# Nanobody variants against peptide deformylase 2

Target, peptide deformylase 2 from *Geobacillus stearothermophilus*: MITMKDIIKEGHPTLRKVAEPVPLPPSEEDKRILQSLLDYVKMSQDPELAAKYGLRPGIGLAAPQINVSKRMIAVHVTDENGTLYSYALFNPKIVSHSVQQCYLTTGEGCLSVDRDVPGYVLRYARITVTGTTLDGEEVTLRLKGLPAIVFQHEIDHLNGIMFYDRINPADPFQVPDGAIPIGR

Starting binder, a 123-residue nanobody: QWQLVESGGGLVQAGGSLRLSCTASGFTVSTYMMGWYRQTAGNEREWVAFISSDGSTYYADSVKGRFTISRDNAKNTVYLQMNSLKPEDTAVYYCAARRFPVDISYILFELYWGQGTPVTVSS

A model of the two together, with the target as the first chain:
């Protein structure tokens, strides 16, 4: 069971490594790790369980954030239309994306970053993601809006990329013409 | 038990100045991004200015050079100094704190709002 003690913080070298692919079919250990990422995200969103175990709320978590440099992510998020996106994936990969960009109007944060970071994080507005589920099934997901942002955030962790790497350092609140604001 | 209380609004003639105050309780203003928004009737709230935890300041283009955001950590208070006021600056001004929601992710922030303080700039 993952708790806040397992979450490594900004400055830890594992957060800047490119994570290794998970061999398929995955080992029992790798399945246990992936399941634990999804369990954290779900439990952290339950007020009673989060209070009981001291969990900070999360809608996504990547294996590097628990010091496991393997290509695994979990996402559990409901979009503005009420559609739930709940996925635990080995080897997730963005196979195509829009030219058009988007950003959360409140900015982004991260369980591994304790400081307040100003700025808009630029994301692709639409993405297509592939990956392998706990059951061994291949999935192809076409995503936009909040789920697309969350998947990109978590996949970035697999590549050693922190959210603030995508903020304009000269003017953190400047965005390209035509970028879509996503309200929260 | 976060609370934000705005004050300092009122009626002022064009070209005049006002200083808005936002006093926080339940948290320390210097650990969060704090900001000011404004709202005219029938419109969505408009971002005006932010001050980050490290003291860096950011402004909307419409107010650059005229407004200054600052904070006094000893008083746990954020200020908006508004100079060279125009009738277009007439709005209700809201103090906001960017926080993680209790039951929503560290990827997502929410804005915690004060009650607002009205500002009217007469021509």
């Amino acid at each position: 069971m993952i708790t806040m003690k397992d979450i490594i913080k900004e400055g830890h070298p594992t957060l800047r490594k490119v994570a290794e692919p998970v061999p398929l079919p995955p080992s029992e250990e790798d399945k246990r790790i992936l399941q634990s990422l999804l369990d954290y995200v779900k439990m952290s969103q339950d007020p009673e369980l989060a209070a009981k175990y001291g969990l900070r709320p999360g809608i996504g978590l990547a294996a590097p954030q628990i010091n496991v440099s393997k290509r695994m992510i979990a996402v559990h998020v409901t979009d503005e239309n009420g559609t739930l996106y709940s996925y635990a994936l080995f080897n997730p990969k963005i196979v195509s994306h829009s030219v058009q960009q988007c950003y959360l109007t409140t900015g982004e944060g991260c369980l591994s970053v304790d400081r307040d970071v100003p700025g808009y994080v630029l994301r692709y507005a639409r993405i297509t993601v592939t990956g392998t589920t706990l059951d061994g099934e291949e999935v192809t997901l076409r995503l936009k809006g909040l789920p697309a942002i969350v998947f990109q955030h978590e996949i970035d962790h697999l590549n050693g990329i922190m959210f603030y790497d995508r903020i304009n350092p000269a003017d953190p609140f400047q965005v390209p013409d035509g970028a879509i604001p996503i309200g929260r | 038990q976060w609370q934000l209380v705005e004050s300092g609004g009122g009626l002022v003639q064009a070209g005049g100045s006002l200083r808005l105050s936002c006093t926080a309780s339940g948290f320390t203003v210097s650990t969060y991004m704090m900001g000011w928004y404004r709202q005219t009737a029938g419109n969505e709230r408009e971002w005006v200015a932010f001050i980050s935890s490290d003291g860096s300041t950011y402004y909307a283009d419409s107010v650059k050079g005229r407004f200054t955001i600052s904070r006094d950590n000893a008083k746990n208070t954020v200020y908006l100094q508004m100079n060279s006021l125009k009738p277009e600056d007439t709005a209700v001004y809201y103090c906001a704190a960017r926080r993680f929601p209790v039951d929503i992710s560290y990827i997502l922030f929410e804005l915690y709002w004060g009650q607002g303080t009205p500002v009217t700039v007469s021509s």

The site consisted mostly of target loops, including Pro57–Ile59, Thr105–Cys110, Asp116–Pro118 and Asp171–Phe173, with Leu146, Val150 and His153 contributed by helices. Numbering is sequential along each chain and follows no antibody scheme. All structures and outcomes were computed rather than measured, and real binding may differ.

Each mutant was compared with the template, the best design up to that point. The first template, the starting nanobody, had no reliably modelled position on the target.

## CDR1 and the central CDR3 loop

T31L+I107T altered the binder's CDR1 and CDR3, where no contacts could yet be assigned. The predicted grip on the target neither tightened nor loosened. The mutant was as poorly placed as the template, revealing little about either change.

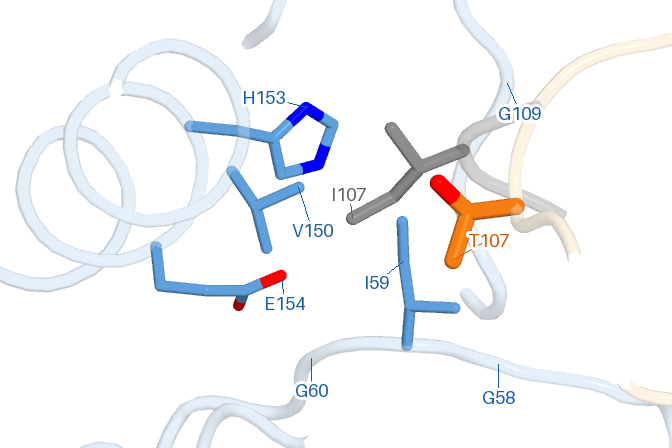
I107T, with the old side chain in gray, the new one in orange and target residues, including Ile59, Gly109 and His153, in blue. Dashes in these pictures mark polar contacts in a single prediction; some don't hold up in repeat predictions, and the text doesn't count them.

V102R replaced a CDR3 valine, also without assignable contacts, with a long, positively charged residue. It made for an equally poor binder in the prediction. Placement remained uncertain, and the template stood.

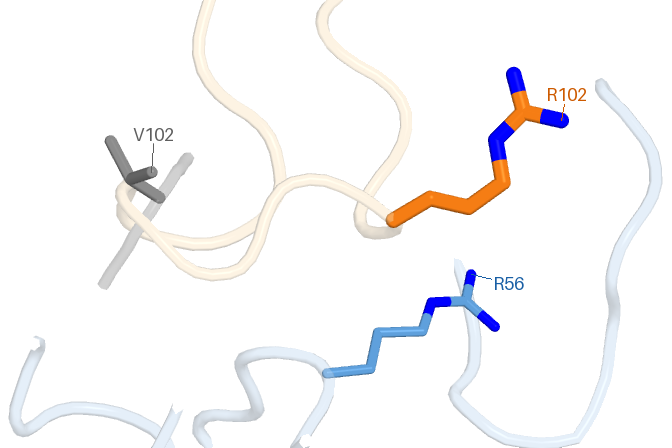
V102R near target Arg56, with the old binder overlaid on the new pose.

V102R+I104S paired that arginine with a serine in place of binder Ile104, whose contacts were likewise undefined. This mutant was a stronger predicted binder and became the template. Binder Ser104 grazed target Pro57 and Gly58, while Arg102 found no consistent partner. Since V102R alone had not helped, I104S made the difference, at least alongside the arginine. A smaller, polar residue may have let CDR3 settle against the target loop.

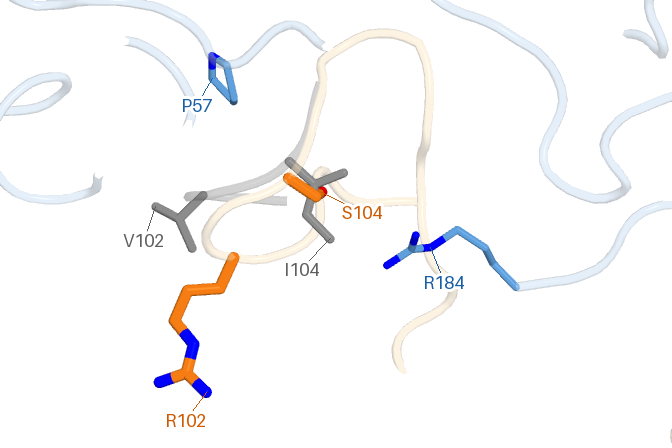
V102R+I104S with target Pro57 and Arg184.

I107N put a polar amide in place of binder Ile107, which had no persistent target contact. Predicted affinity decreased sharply. The nanobody could no longer be placed reliably. The old contacts did not explain this, although the loop may have needed a nonpolar residue here.

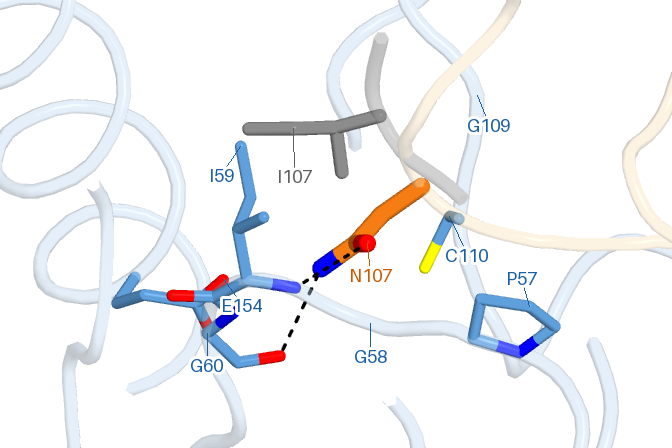
I107N with target Pro57–Gly60, Gly109 and Cys110.

Y106E exchanged binder Tyr106, which only brushed target Pro57, for an acidic residue. Expected affinity was essentially unaltered, and the change was not kept. Glu106 formed a backbone-to-backbone hydrogen bond with target Pro57, bonded to target Gln65 and the backbone of target Leu111, and lay against target Cys110 and Leu111. Binder Arg102 also engaged target Gln45. These gains may have been offset by charge repulsion, as Glu106 approached target Glu154 and binder Arg45 approached target Arg184, and by the loss of binder Met33's hydrogen bond to target Asp116.

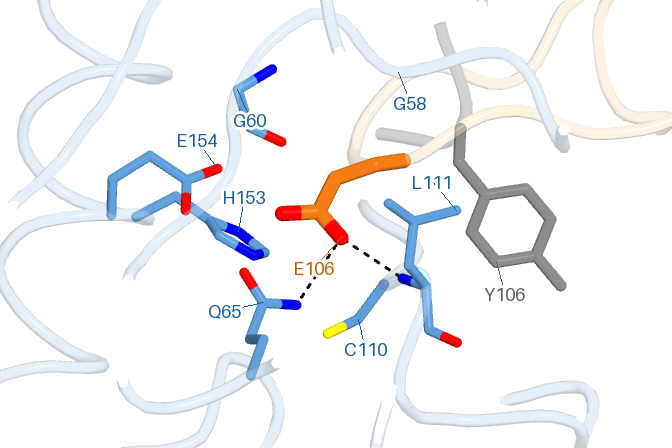
Y106E among target residues including Gln65, Cys110, Leu111 and Glu154.

F109S removed the ring of binder Phe109, which had rested on target Glu108 and Gly109. The binder's modelled hold was much weaker. No dependable pose remained, suggesting that serine could not replace the broad surface the ring laid against this loop.

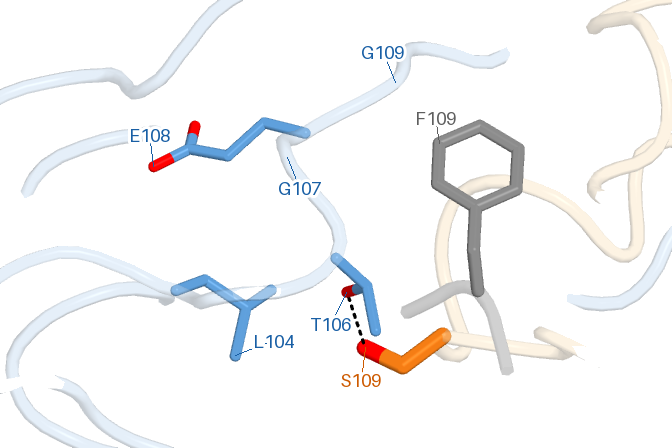
F109S with target Leu104 and Thr106–Gly109.

## The Asp116 and Pro57 loops of the target

M33F changed CDR1 Met33, which contacted target Asp116 and Pro118 and hydrogen-bonded to Asp116 through its backbone. The predicted grip loosened greatly. The complex became ill-defined, possibly because a rigid ring could not fit where flexible methionine had.

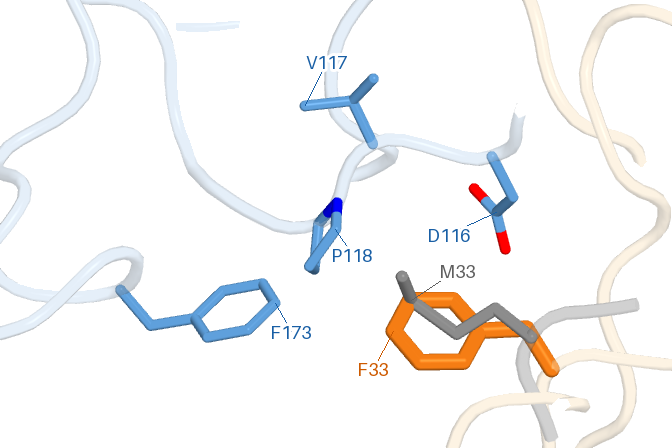
M33F with target Asp116, Val117, Pro118 and Phe173.

S105L enlarged CDR3 Ser105, which lightly touched target Pro57. It made for a far worse predicted binder. No clear placement survived, so leucine may have crowded the loop or disturbed its shape.

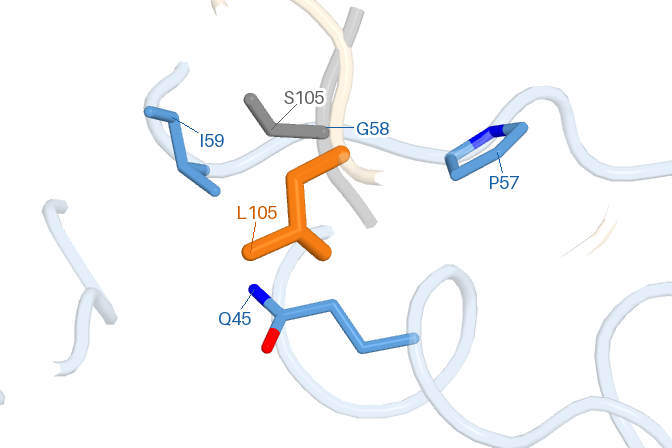
S105L with target Gln45 and Pro57–Ile59.

S53H introduced a ring at CDR2 Ser53, a marginal contact of target Asp116. Set against the template, the mutant was predicted to bind more weakly. Its position was uncertain, and the faint original contact offered no firm explanation.

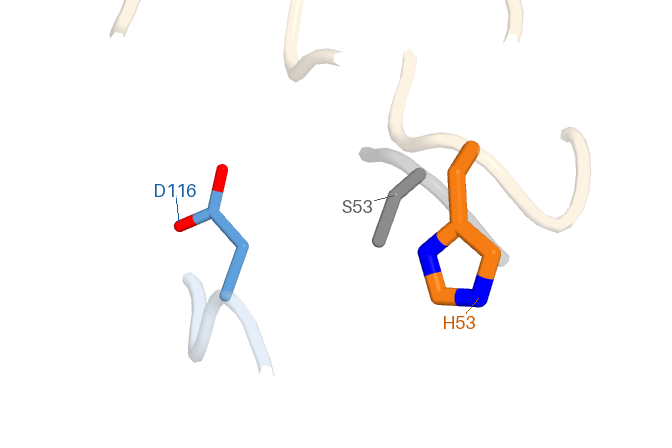
S53H beside target Asp116.

M33K placed a positive charge where binder Met33 met target Asp116 and Pro118. Computed affinity fell steeply. Despite the nearby aspartate, no reliable complex emerged, which suggested that nonpolar packing mattered more here than a possible charge pair.

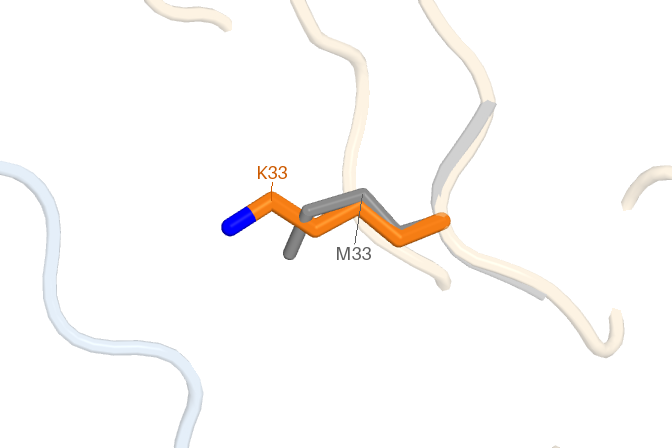
M33K, with the old binder overlaid on the new pose.

S104L+F109S changed both binder Ser104, at the edge of target Pro57 and Gly58, and binder Phe109, against target Glu108 and Gly109. Expected affinity was severely compromised. The pose was again unresolved. Because F109S alone had done the same, the effect of S104L could not be separated.

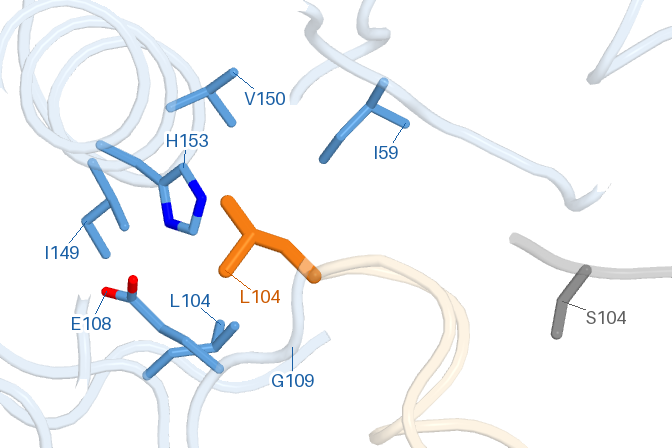
S104L with target residues including Ile59, Glu108 and His153, the old binder overlaid on the new pose.

M33L substituted a shorter, branched hydrocarbon for binder Met33, the partner of target Asp116 and Pro118. The modelled hold was stronger, and this mutant became the template. Leu33 only skimmed target Asp116, Pro118 and Phe173, but binder Ile107 gained a backbone-to-backbone hydrogen bond with target Gly109. Taken with the phenylalanine and lysine results, this suggested that a compact aliphatic residue helped the whole binding face seat itself.

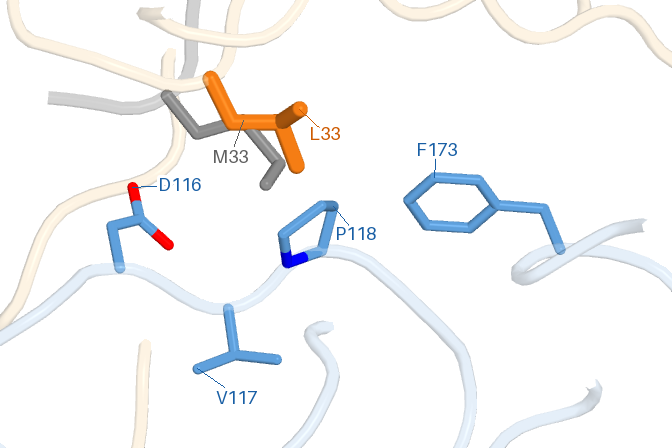
M33L with target Asp116, Val117, Pro118 and Phe173.

## CDR3 along target Ile59 and Thr106–Gly109

I107P replaced binder Ile107, which now lay against target Ile59 and bonded to the target Gly109 backbone. The predicted grip stayed about the same, and isoleucine was retained. In a shifted pose, Pro107 met target Gln45, while binder Phe100 and Pro101 reached target Asp116 and Pro57, respectively. Binder Phe109 lost target Thr106, and binder Arg102 neared the similarly charged target Arg56. The new packing may have balanced these costs. Unlike asparagine, proline also kept the position nonpolar.

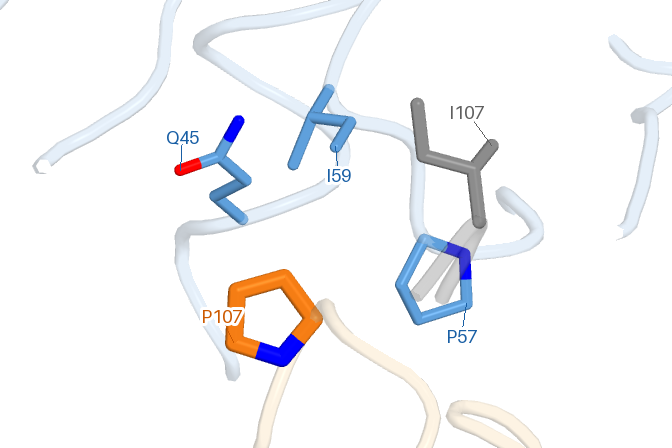
I107P with target Gln45, Pro57 and Ile59, the old binder overlaid on the new pose.

L108P altered binder Leu108, which sat against target Ile59, Leu104 and Leu146. It made for a much worse binder in the model. No trustworthy pose remained, probably because proline covered less of this hydrophobic patch and constrained the backbone.

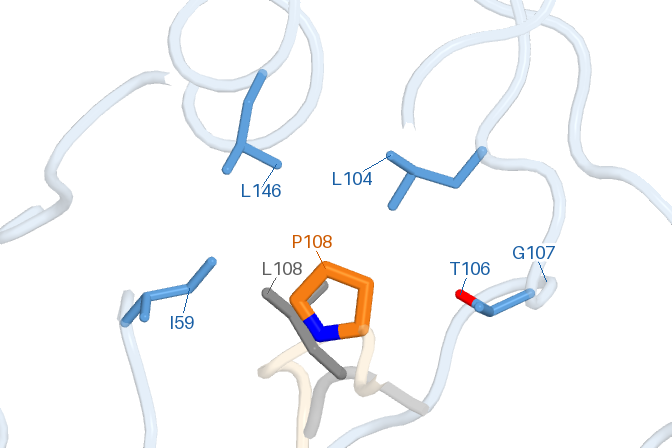
L108P with target residues including Ile59, Leu104 and Leu146.

S105E added length and negative charge at binder Ser105, still in glancing contact with target Pro57. The mutant was a weaker predicted binder than the template. Glu105 had no lasting partner, and the nanobody moved. Binder Phe100 met target Arg56 and binder Ile107 met target Gln45 and Pro57, but the backbone hydrogen bonds from binder Ile107 to target Gly109 and from binder Phe109 to target Thr106 were lost. As with S105L, a larger residue appeared to suit the loop poorly.

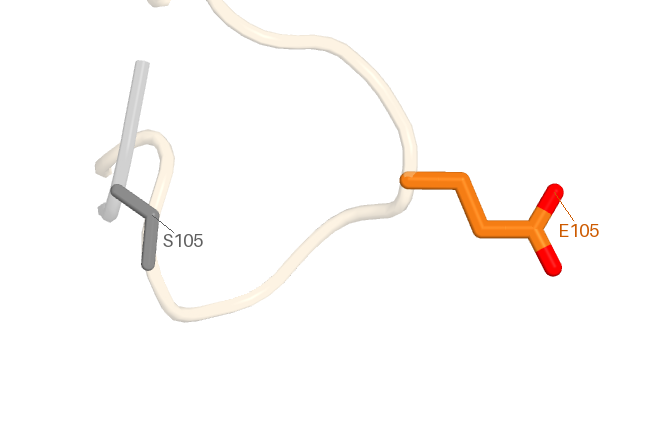
S105E, with the old binder overlaid on the new pose.

L111F put an aromatic ring at binder Leu111, which scarcely reached target Thr106. Predicted affinity increased, and the change joined the template. Phe111 packed against that threonine, and binder Ser52 gained contact with target Pro118. The larger side chain probably closed a gap left by leucine.

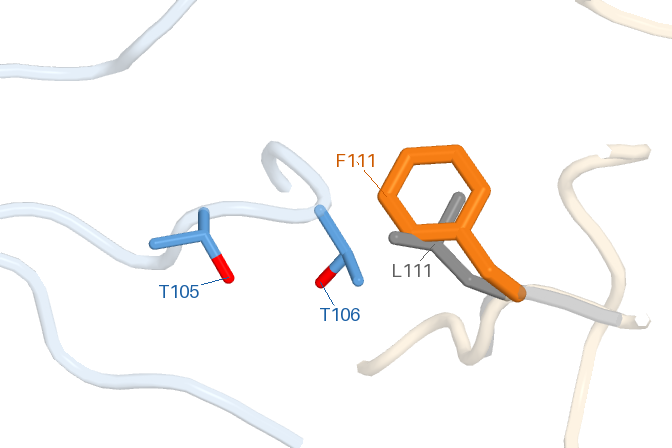
L111F beside target Thr105 and Thr106.

L108P was then made in this template, where binder Leu108 contacted target Ile59, Leu146 and Arg184. Expected affinity was heavily compromised. The pose shifted, with Pro108 keeping target Ile59 and Arg184 but not Leu146, and binder Ile107 leaving Ile59. Binder Ser53 and Phe100 gained contacts with target Asp116, as did binder Pro101 with target Pro57, but these apparently could not replace the lost hydrophobic packing.

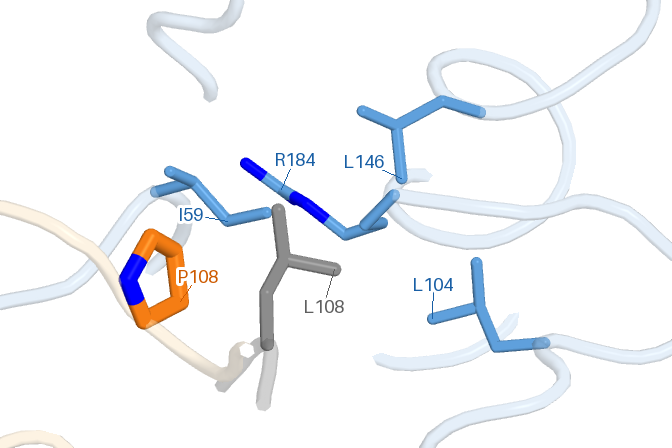
L108P with target Ile59, Leu104, Leu146 and Arg184.

F109N replaced binder Phe109, which spanned target Thr106–Gly109 and bonded to Thr106 through its backbone. The computed hold was far weaker. Asn109 kept that bond and added one to the threonine's backbone, but its packing shrank to Thr106 alone. Binder Leu108 lost target Ile59, while binder Phe100 gained target Asp114–Asp116. Together with F109S, this implied that the ring's surface was worth more than an extra hydrogen bond.

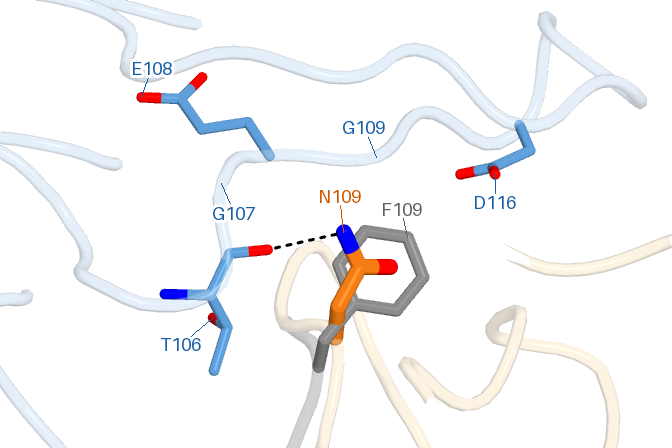
F109N with target Thr106–Gly109 and Asp116.

## The whole interface

The best design carried M33L+V102R+I104S+L111F. It was predicted to bind far better than the starting nanobody, although its interface was modelled with only moderate confidence.

Its sequence was: QWQLVESGGGLVQAGGSLRLSCTASGFTVSTYLMGWYRQTAGNEREWVAFISSDGSTYYADSVKGRFTISRDNAKNTVYLQMNSLKPEDTAVYYCAARRFPRDSSYILFEFYWGQGTPVTVSS

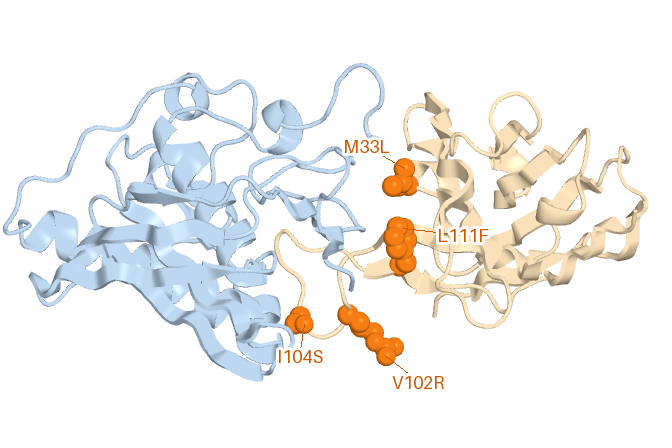
The final complex, with the target in pale blue, the binder in pale orange and the side chains changed from the start as orange spheres.

The predictions favored a hydrophobic CDR3 segment secured by backbone hydrogen bonds to target Thr106 and Gly109. Binder Ile107 and Leu108 supplied aliphatic packing around target Ile59, while aromatic binder Phe109 and Phe111 covered the target Thr106 loop. At positions that were never varied, binder Trp47, Phe50 and Tyr58 gathered around target Phe173, and binder Arg98 and Lys64 formed salt bridges with target Asp116 and Asp171, respectively, although binder Asp61 also lay near Asp171.

Around this core, the predictions favored leucine at binder position 33 and small serines at 104 and 105. They argued against phenylalanine or lysine at 33, histidine at 53, larger residues at 105, asparagine at 107, proline at 108 and small polar residues at 109. Added hydrogen bonds brought no predicted benefit when they came with like-charge neighbours or the loss of aromatic packing.